# Reading a peroxiredoxin surface through minibinder mutations

The surface this binder covers is a mostly helical patch on a peroxiredoxin from Candidatus Manganitrophaceae. Methionine, alanine and valine side chains give it a nonpolar middle, bordered by acidic and polar groups. The binder is a 64-residue miniprotein that lays its first and third helices across the patch.

Target sequence: MKKMAIIVTRGTHNNFVTVFTMVMAAAVCEMSVRIFFRDEAVYKLSRKKISELNLSEVYRGVENELKKNYEATGMVDLQKVIQDVKSQGDVKLYTCTSSMALAGLTQEALIPEIDEPRGLTSFLLEEMDDADMILSF

Starting binder: NPGGPRIYVLRILFESVPPDQQERFAELDERFERLKAAGDLDDEEAQEIMQQYKAIRRAIRAAQ

Predicted starting complex, target first:
Amino acid sequence: MKKMAIIVTRGTHNNFVTVFTMVMAAAVCEMSVRIFFRDEAVYKLSRKKISELNLSEVYRGVENELKKNYEATGMVDLQKVIQDVKSQGDVKLYTCTSSMALAGLTQEALIPEIDEPRGLTSFLLEEMDDADMILSF
Amino acid sequence: NPGGPRIYVLRILFESVPPDQQERFAELDERFERLKAAGDLDDEEAQEIMQQYKAIRRAIRAAQ
């Protein structure tokens, strides 16, 4: 079984849509997926921020149209999307412990779909080192 | 938006099938498109199609 390791840094709603739709496809293709969230992506995974429709700057002026498209495709509710993705296969979600500390977040403040907090070195040595594909978002 | 994210991902998955494997997926692809056009794809039906897609890929991998 091929293994995909992903680092997610950007914490916008549209970046998460991109990541999780790709990961769903990978899981259906029977890849194992390990995702490490750091910096602003950890902040987006908080219970308070996960439902916010925060979009990349390039979408300024077209937010309402993109929101309509997300409503039509079920991509407004990222937590539901993440649940669906994890149901398709071997997908594990990890959050950077140092990023959590900088944001003042405990694991209890994160959505429950997160598997565990981890250090960057742990992810590098245990997940990325033997991955067939390594991607950054 | 019944079946929404699964429907979006299924379209990508069918479009990404290599030419030499397209026959293996053709019946499932046609069923997907028929149900999608009729508005009959809910979460359960989309998930069933995803499971059948996965089963076809397992069979291809096992033959390699």
């Amino acid at each position: 079984m091929k293994k995909m390791a992903i680092i997610v840094t950007r914490g916008t709603h549209n970046n998460f849509v991109t990541v999780f739709t790709m990961v769903m496809a990978a899981a259906v293709c029977e890849m194992s997926v390990r995702i490490f969230f750091r910096d602003e992506a950890v902040y987006k995974l908080s219970r308070k921020k996960i439902s916010e429709l925060n979009l990349s700057e390039v979408y300024r002026g077209v937010e309402n149209e993109l929101k309509k498209n997300y409503e039509a495709t079920g991509m407004v509710d990222l937590q539901k999307v993440i649940q669906d993705v994890k149901s398709q296969g071997d997908v594990k979600l990890y959050t950077c412990t140092s990023s959590m500390a900088l944001a003042g977040l405990t694991q209890e403040a994160l959505i429950p779909e997160i598997d565990e907090p981890r250090g960057l070195t742990s992810f590098l040595l245990e997940e990325m080192d033997d991955a067939d594909m390594i991607l950054s978002f | 938006n019944p079946g929404g994210p699964r429907i979006y991902v299924l379209r990508i998955l069918f479009e990404s099938v290599p030419p030499d494997q397209q026959e293996r997926f053709a019946e499932l692809d046609e069923r997907f498109e028929r149900l999608k056009a009729a508005g009959d794809l809910d979460d359960e039906e989309a998930q069933e199609i995803m499971q059948q897609y996965k089963a076809i890929r397992r069979a291809i991998r096992a033959a390699q």

All structures and binding effects described here come from computation, with none measured. Each mutant is built on the running best, initially the starting binder, and compared with it. Mutated residues always belong to the binder.

## 1. Positions 8, 9 and 58

This mutant has lysine in place of Tyr8, leucine in place of Val9 and lysine in place of Arg58. Tyr8 rests on the target's Thr21 and Met75, Val9 sits against its Thr21, Met24 and Ala25, and Arg58 forms a salt bridge with its Glu30. Is the mutant a stronger binder?

No, it is predicted to be far weaker, with no reliable placement on the target. A charge beside Met75 may be costly, but the three effects cannot be separated.

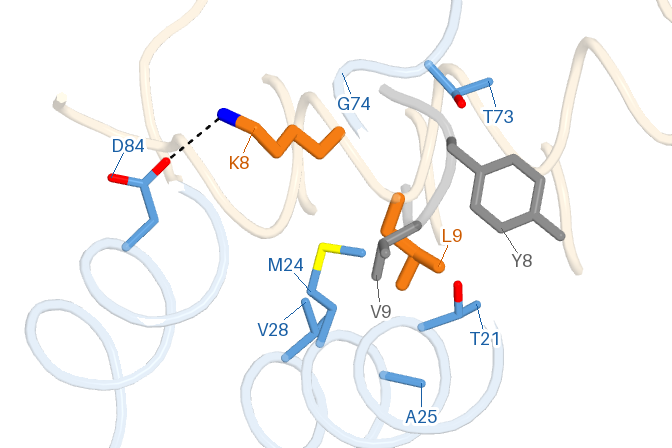
Leucine in place of Val9 and lysine in place of Tyr8, with old side chains gray, new ones orange and target residues, including Thr21, Met24 and Ala25, blue. In every panel, a dashed line is a polar contact in that particular model; the description keeps to bonds found in a majority of the models.

## 2. Position 57

Binder Arg57 lies against the target's Cys29. Would lysine in place of Arg57 leave the binder binding any differently?

Yes, much more weakly in the prediction, which finds no dependable pose. Both residues are positive, so the loss probably reflects arginine's reach or its broad, flat guanidinium group.

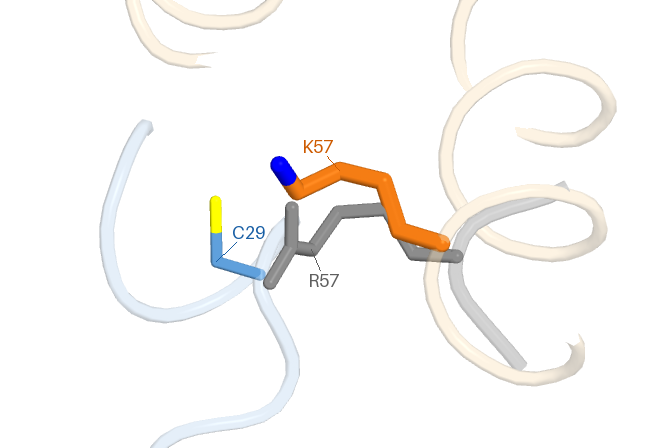
Lysine in place of Arg57, overlaid on the earlier pose beside target Cys29.

## 3. Positions 8, 50 and 51

Here the mutations are glutamate in place of Tyr8, leucine in place of Met50 and glutamate in place of Gln51. Tyr8 covers target Thr21 and Met75, Met50 meets target Met24 and Val28, and Gln51 grazes target Gln88. Is this version a better binder than the running best?

No, it is modelled as a far poorer one, and its position is uncertain. Glutamate seems ill suited to the surface Tyr8 covers, and branched leucine may fit less well than flexible methionine.

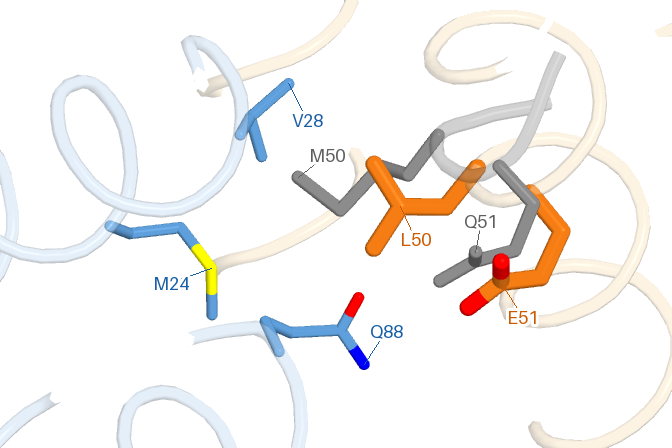
Leucine in place of Met50 and glutamate in place of Gln51, near target Met24, Val28 and Gln88.

## 4. Positions 1, 53 and 54

Binder Asn1 hydrogen-bonds to the backbone of target Glu71. Tyr53 leans on target Val28, while Lys54 contacts target Val28 and Glu30 and bonds to the Gln88 backbone. Do tyrosine in place of Asn1, methionine in place of Tyr53 and isoleucine in place of Lys54 leave binding unchanged?

No, predicted binding falls sharply, and no trustworthy complex emerges. Isoleucine's side chain cannot donate lysine's hydrogen bond, which is one possible cause among several.

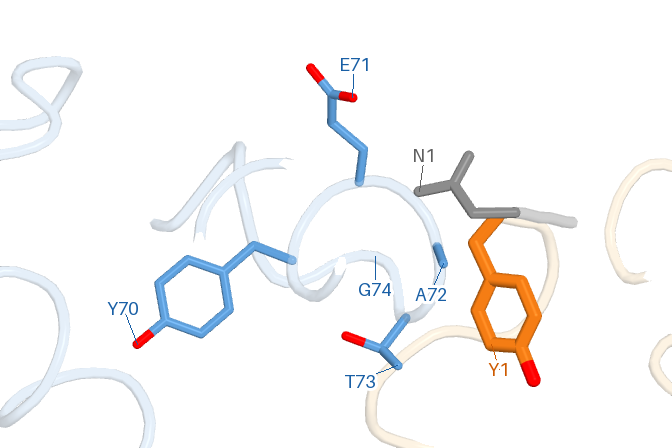
Tyrosine in place of Asn1, near target Tyr70, Glu71 and Ala72.

## 5. Positions 1, 6 and 53

This mutant carries lysine in place of Asn1, glycine in place of Arg6 and phenylalanine in place of Tyr53. Asn1 bonds to target Glu71 and Tyr53 touches target Val28. Arg6 pairs with target Asp84 but also lies near the target's positive Lys80. Is the mutant a stronger binder?

No, it is expected to be much weaker, and it cannot be placed with confidence. Glycine offers Asp84 no partner and can loosen a helix, though the other mutations may contribute.

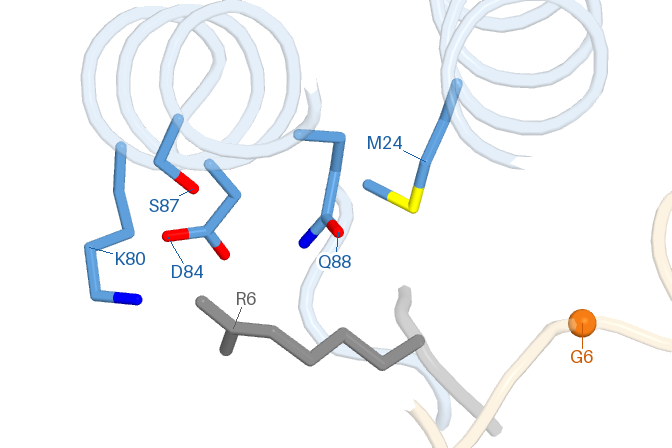
Glycine in place of Arg6, overlaid on the earlier pose near target Lys80 and Asp84.

## 6. Positions 1, 53 and 58

Binder Asn1, Tyr53 and Arg58 meet target Glu71, Val28 and Glu30, respectively. Would serine in place of Asn1, leucine in place of Tyr53 and tyrosine in place of Arg58 alter binding?

Yes, computed binding is far weaker, with no settled pose. Tyrosine cannot keep the salt bridge to Glu30. Because positions 1 and 53 keep changing together, their individual importance stays unknown.

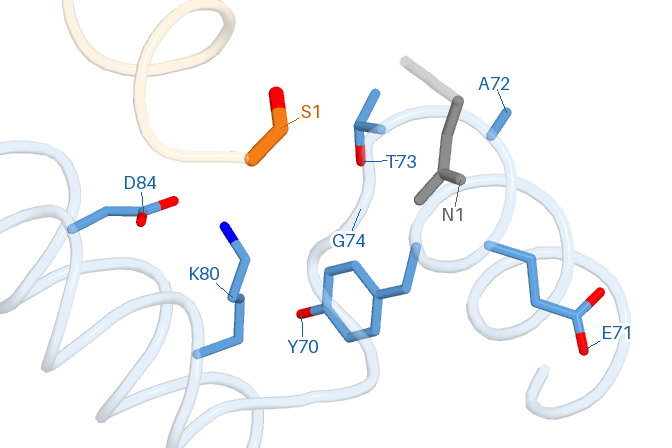
Serine in place of Asn1, overlaid on the earlier pose near target Glu71, Thr73 and Gly74.

## 7. Positions 2, 29 and 54

Now the binder has asparagine in place of Pro2, lysine in place of Asp29 and arginine in place of Lys54. Pro2 and Asp29 have no lasting contact with the target, whereas Lys54 reaches its Val28, Glu30 and Gln88. Is this a better binder than the running best?

Yes, it is predicted to be better, and all three mutations carry forward. Arg54 stays against Glu30 and hydrogen-bonds to the backbones of Val28 and Gln88, as well as to the Gln88 side chain. Arginine's extra hydrogen-bond donors plausibly help. The other two positions remain off the interface, but their influence cannot be excluded.

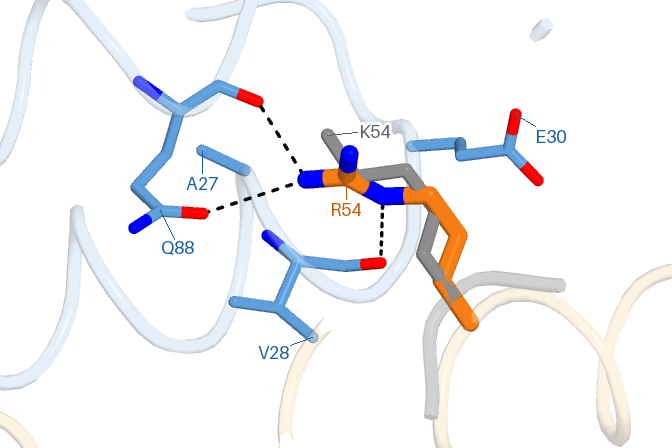
Arginine in place of Lys54, among target Ala27, Val28, Glu30 and Gln88.

## 8. Positions 13, 47 and 57

Binder Leu13 nestles against target Ala25 and Val28, Gln47 hydrogen-bonds to target Gln88, and Arg57 lies along target Cys29. Is binding unchanged with lysine in place of Leu13, histidine in place of Gln47 and leucine in place of Arg57?

No, modelled binding drops steeply, leaving no credible pose. Lysine at 13 would bring a charge onto nonpolar side chains, and losing Arg57 has already looked costly by itself.

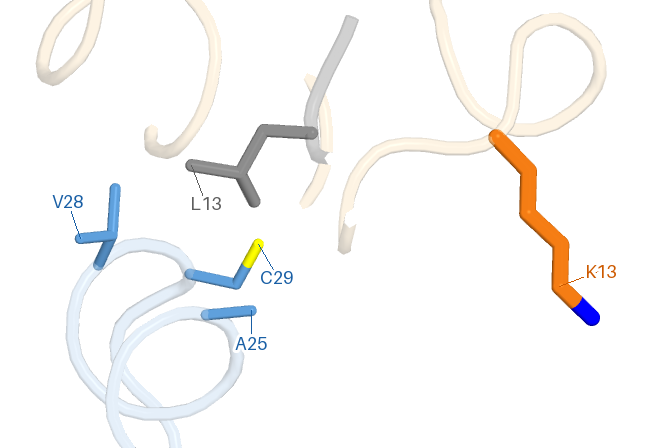
Lysine in place of Leu13, overlaid on the earlier pose near target Ala25, Val28 and Cys29.

## 9. Position 8

The ring of binder Tyr8 lies on target Thr21 and Met75. Does phenylalanine in place of Tyr8 make a stronger binder?

No, the prediction is far weaker and gives no secure placement. Only a hydroxyl is removed, so a nonpolar ring alone seems insufficient. The modelled contacts do not explain why that hydroxyl matters.

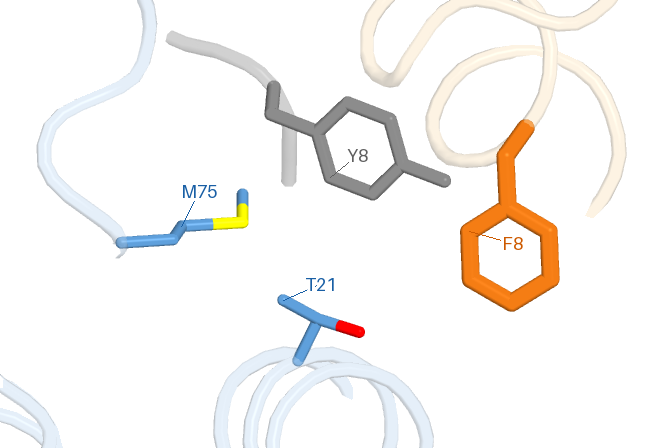
Phenylalanine in place of Tyr8, overlaid on the earlier pose beside target Thr21 and Met75.

## 10. Position 6

Binder Arg6 forms a salt bridge with target Asp84, close to the like charge of target Lys80. Would lysine in place of Arg6 make any difference to binding?

Yes, the mutant is predicted to bind more strongly and becomes the running best. Lys6 only brushes target Met24, Asp84 and Gln88. The salt bridge is gone, and binder Asp43 now lies near the similarly negative Asp84. Relief from repulsion by Lys80 may help, but the contacts explain this gain poorly.

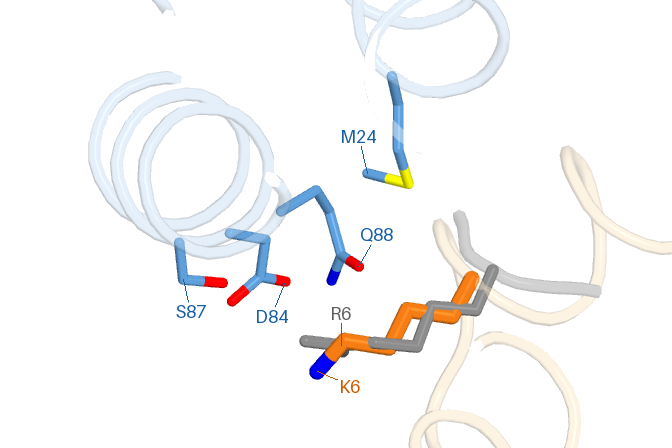
Lysine in place of Arg6, near target Met24, Asp84, Ser87 and Gln88.

## 11. Positions 6, 57 and 58

This mutant has asparagine in place of Lys6, leucine in place of Arg57 and asparagine in place of Arg58. Lys6 skims target Met24, Asp84 and Gln88. Arg57 now hydrogen-bonds to the backbone of target Cys29, and Arg58 pairs with target Glu30. Is the mutant better than the running best?

No, it is computed to be a much poorer binder, without a convincing pose. Three positive charges disappear together, which probably suits a site flanked by acids badly.

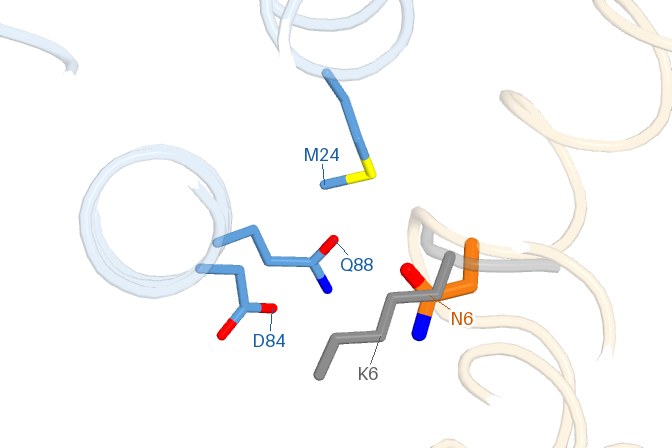
Asparagine in place of Lys6, near target Met24, Asp84 and Gln88.

## 12. Positions 8, 47 and 61

Binder Tyr8 covers target Thr21 and Met75, Gln47 bonds to target Gln88, and Arg61 at this stage just reaches target Glu30. Do leucine in place of Tyr8, proline in place of Gln47 and alanine in place of Arg61 leave binding unchanged?

No, expected binding goes far down. Leu8 makes only glancing contact with Thr21 and Met75, while Pro47 and Ala61 hold no stable contact. Arg57 loses its backbone bond to Cys29, and Asp43 is no longer close to Asp84. The interface seems to thin in several places, and proline may also distort the third helix.

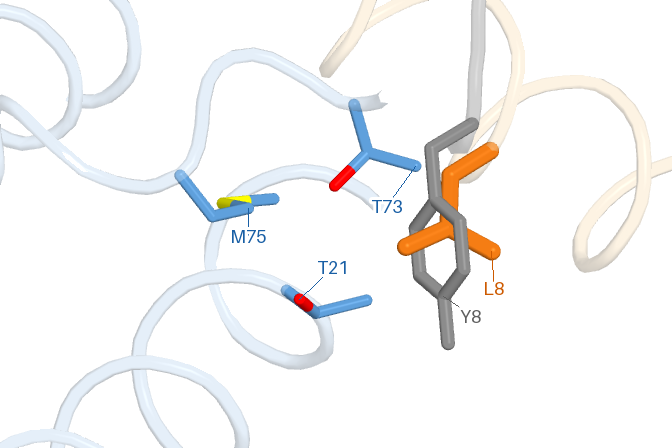
Leucine in place of Tyr8, near target Thr21, Thr73 and Met75.

## 13. Positions 7, 40 and 51

The mutations are glycine in place of Ile7, glutamate in place of Asp40 and glutamate in place of Gln51. Ile7 and Asp40 make no regular contact with the target, and Gln51 grazes its Gln88. Is this mutant a stronger binder?

Yes, it is predicted to be stronger, and all three mutations join the running best. None of the new residues holds on to the target. Elsewhere, binder Lys6 settles against target Asp84, while Arg57 loses its backbone bond to Cys29. The benefit may be indirect, and no single mutation can be credited. Glutamate at 51 now looks an unlikely culprit for the third mutant's loss.

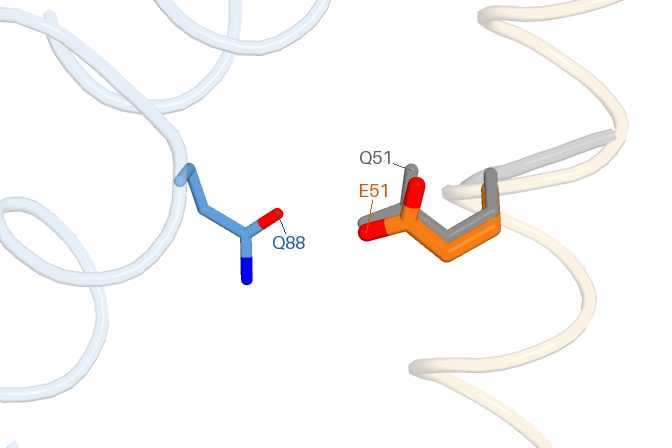
Glutamate in place of Gln51, near target Gln88.

## 14. Positions 5, 6 and 47

Binder Pro5 sits against target Gly74 and Met75, Lys6 against target Asp84, and Gln47 bonds to target Gln88. Would glutamate in place of Pro5, threonine in place of Lys6 and lysine in place of Gln47 change how it binds?

Yes, it binds far more weakly in the model, with no clear pose. Removing a positive charge beside Asp84 while adding a negative one nearby may be unfavorable.

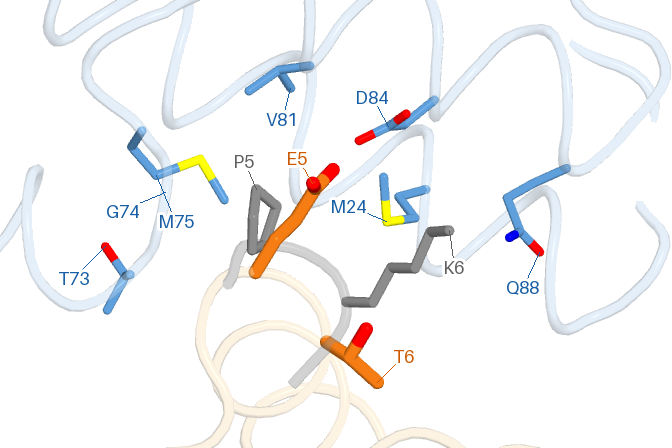
Glutamate in place of Pro5 and threonine in place of Lys6, near target Gly74, Met75 and Asp84.

## 15. Positions 6, 9 and 56

This mutant has leucine in place of Lys6, phenylalanine in place of Val9 and leucine in place of Ile56. Lys6 touches target Asp84, Val9 fits against target Thr21, Met24 and Ala25, and Ile56 is off the interface. Is it a better binder than the running best?

No, it is predicted to be far poorer. Phe9 spreads across target Phe20, Thr21, Met24, Met75, Val81 and Val85, Leu6 meets target Gln88, and Leu56 stays clear. Binder Pro5 gains contact with target Val81 and Asp84, Tyr8 trades target Thr21 for Thr73, and Arg54 leaves target Glu30. The large ring may shift the binder from its seat, so a wider contact need not be a better one.

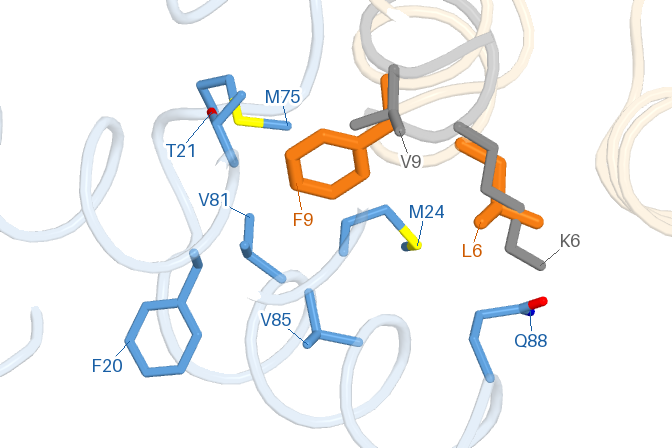
Phenylalanine in place of Val9 and leucine in place of Lys6, near target Phe20, Met24, Val81 and Gln88.

## 16. Position 6

Binder Lys6 rests against target Asp84. Does proline in place of Lys6 leave binding unchanged?

No, predicted binding declines greatly, and the pose becomes unreliable. Proline removes the charge and constrains the backbone, and either could matter. Every mutant with an uncharged residue here has fared badly, though only this one isolates the change.

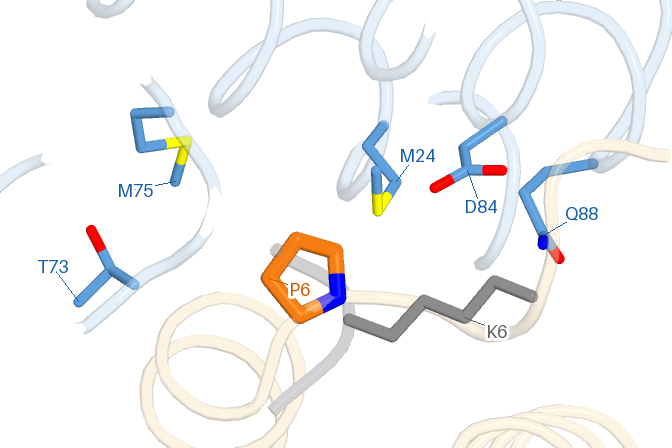
Proline in place of Lys6, overlaid on the earlier pose near target Met24, Asp84 and Gln88.

## 17. Position 5

Binder Pro5 lies against target Gly74 and Met75. Does serine in place of Pro5 give a stronger binder?

No, it is expected to bind about as well, so the running best keeps proline. Ser5 still touches Met75 and forms a backbone-to-backbone hydrogen bond with target Thr73. Binder Asp43 gains a salt bridge to target Lys80 and Arg57 regains its bond to Cys29, but Lys6 comes near the like charge of Lys80. These shifts may roughly cancel.

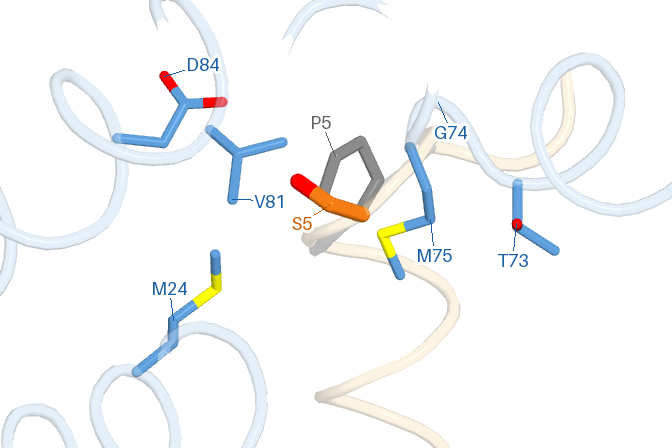
Serine in place of Pro5, near target Thr73, Gly74 and Met75.

## What this target asks of a binder

The best design overall is the thirteenth mutant: NNGGPKGYVLRILFESVPPDQQERFAELKERFERLKAAGELDDEEAQEIMEQYRAIRRAIRAAQ

It differs from the start by Asn2, Lys6, Gly7, Lys29, Glu40, Glu51 and Arg54. It is predicted to bind far better than the starting binder, and its modelled interface is a confident one.

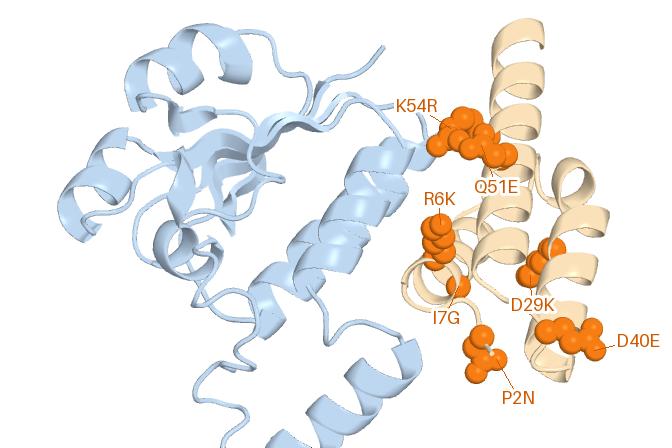
The final complex, with the target pale blue, the binder pale orange and side chains that differ from the start as orange spheres.

In the middle of the site, the predictions favor close, largely nonpolar packing. Binder Tyr8 covers target Thr21 and Met75, while Val9, Leu13, Met50 and Tyr53 together cover target Met24, Ala25 and Val28. The evidence is strongest for Tyr8, where even phenylalanine is poorly tolerated; the others change only in combinations.

At the rim, the predictions favor long positive side chains and hydrogen bonds. Binder Arg54 bonds to target Gln88, as does Gln47. Arg57 lies on target Cys29, and Arg58 and Arg61 form salt bridges with target Glu30. The kind of positive residue matters: arginine is preferred to lysine at 57, but lysine to arginine at 6, beside target Asp84. Position 5 accepts proline or serine.

The predictions argue against putting charges into the nonpolar middle, enlarging Val9, introducing proline at 6, or stripping positive charge from the residues that face the target's Glu30 and Asp84.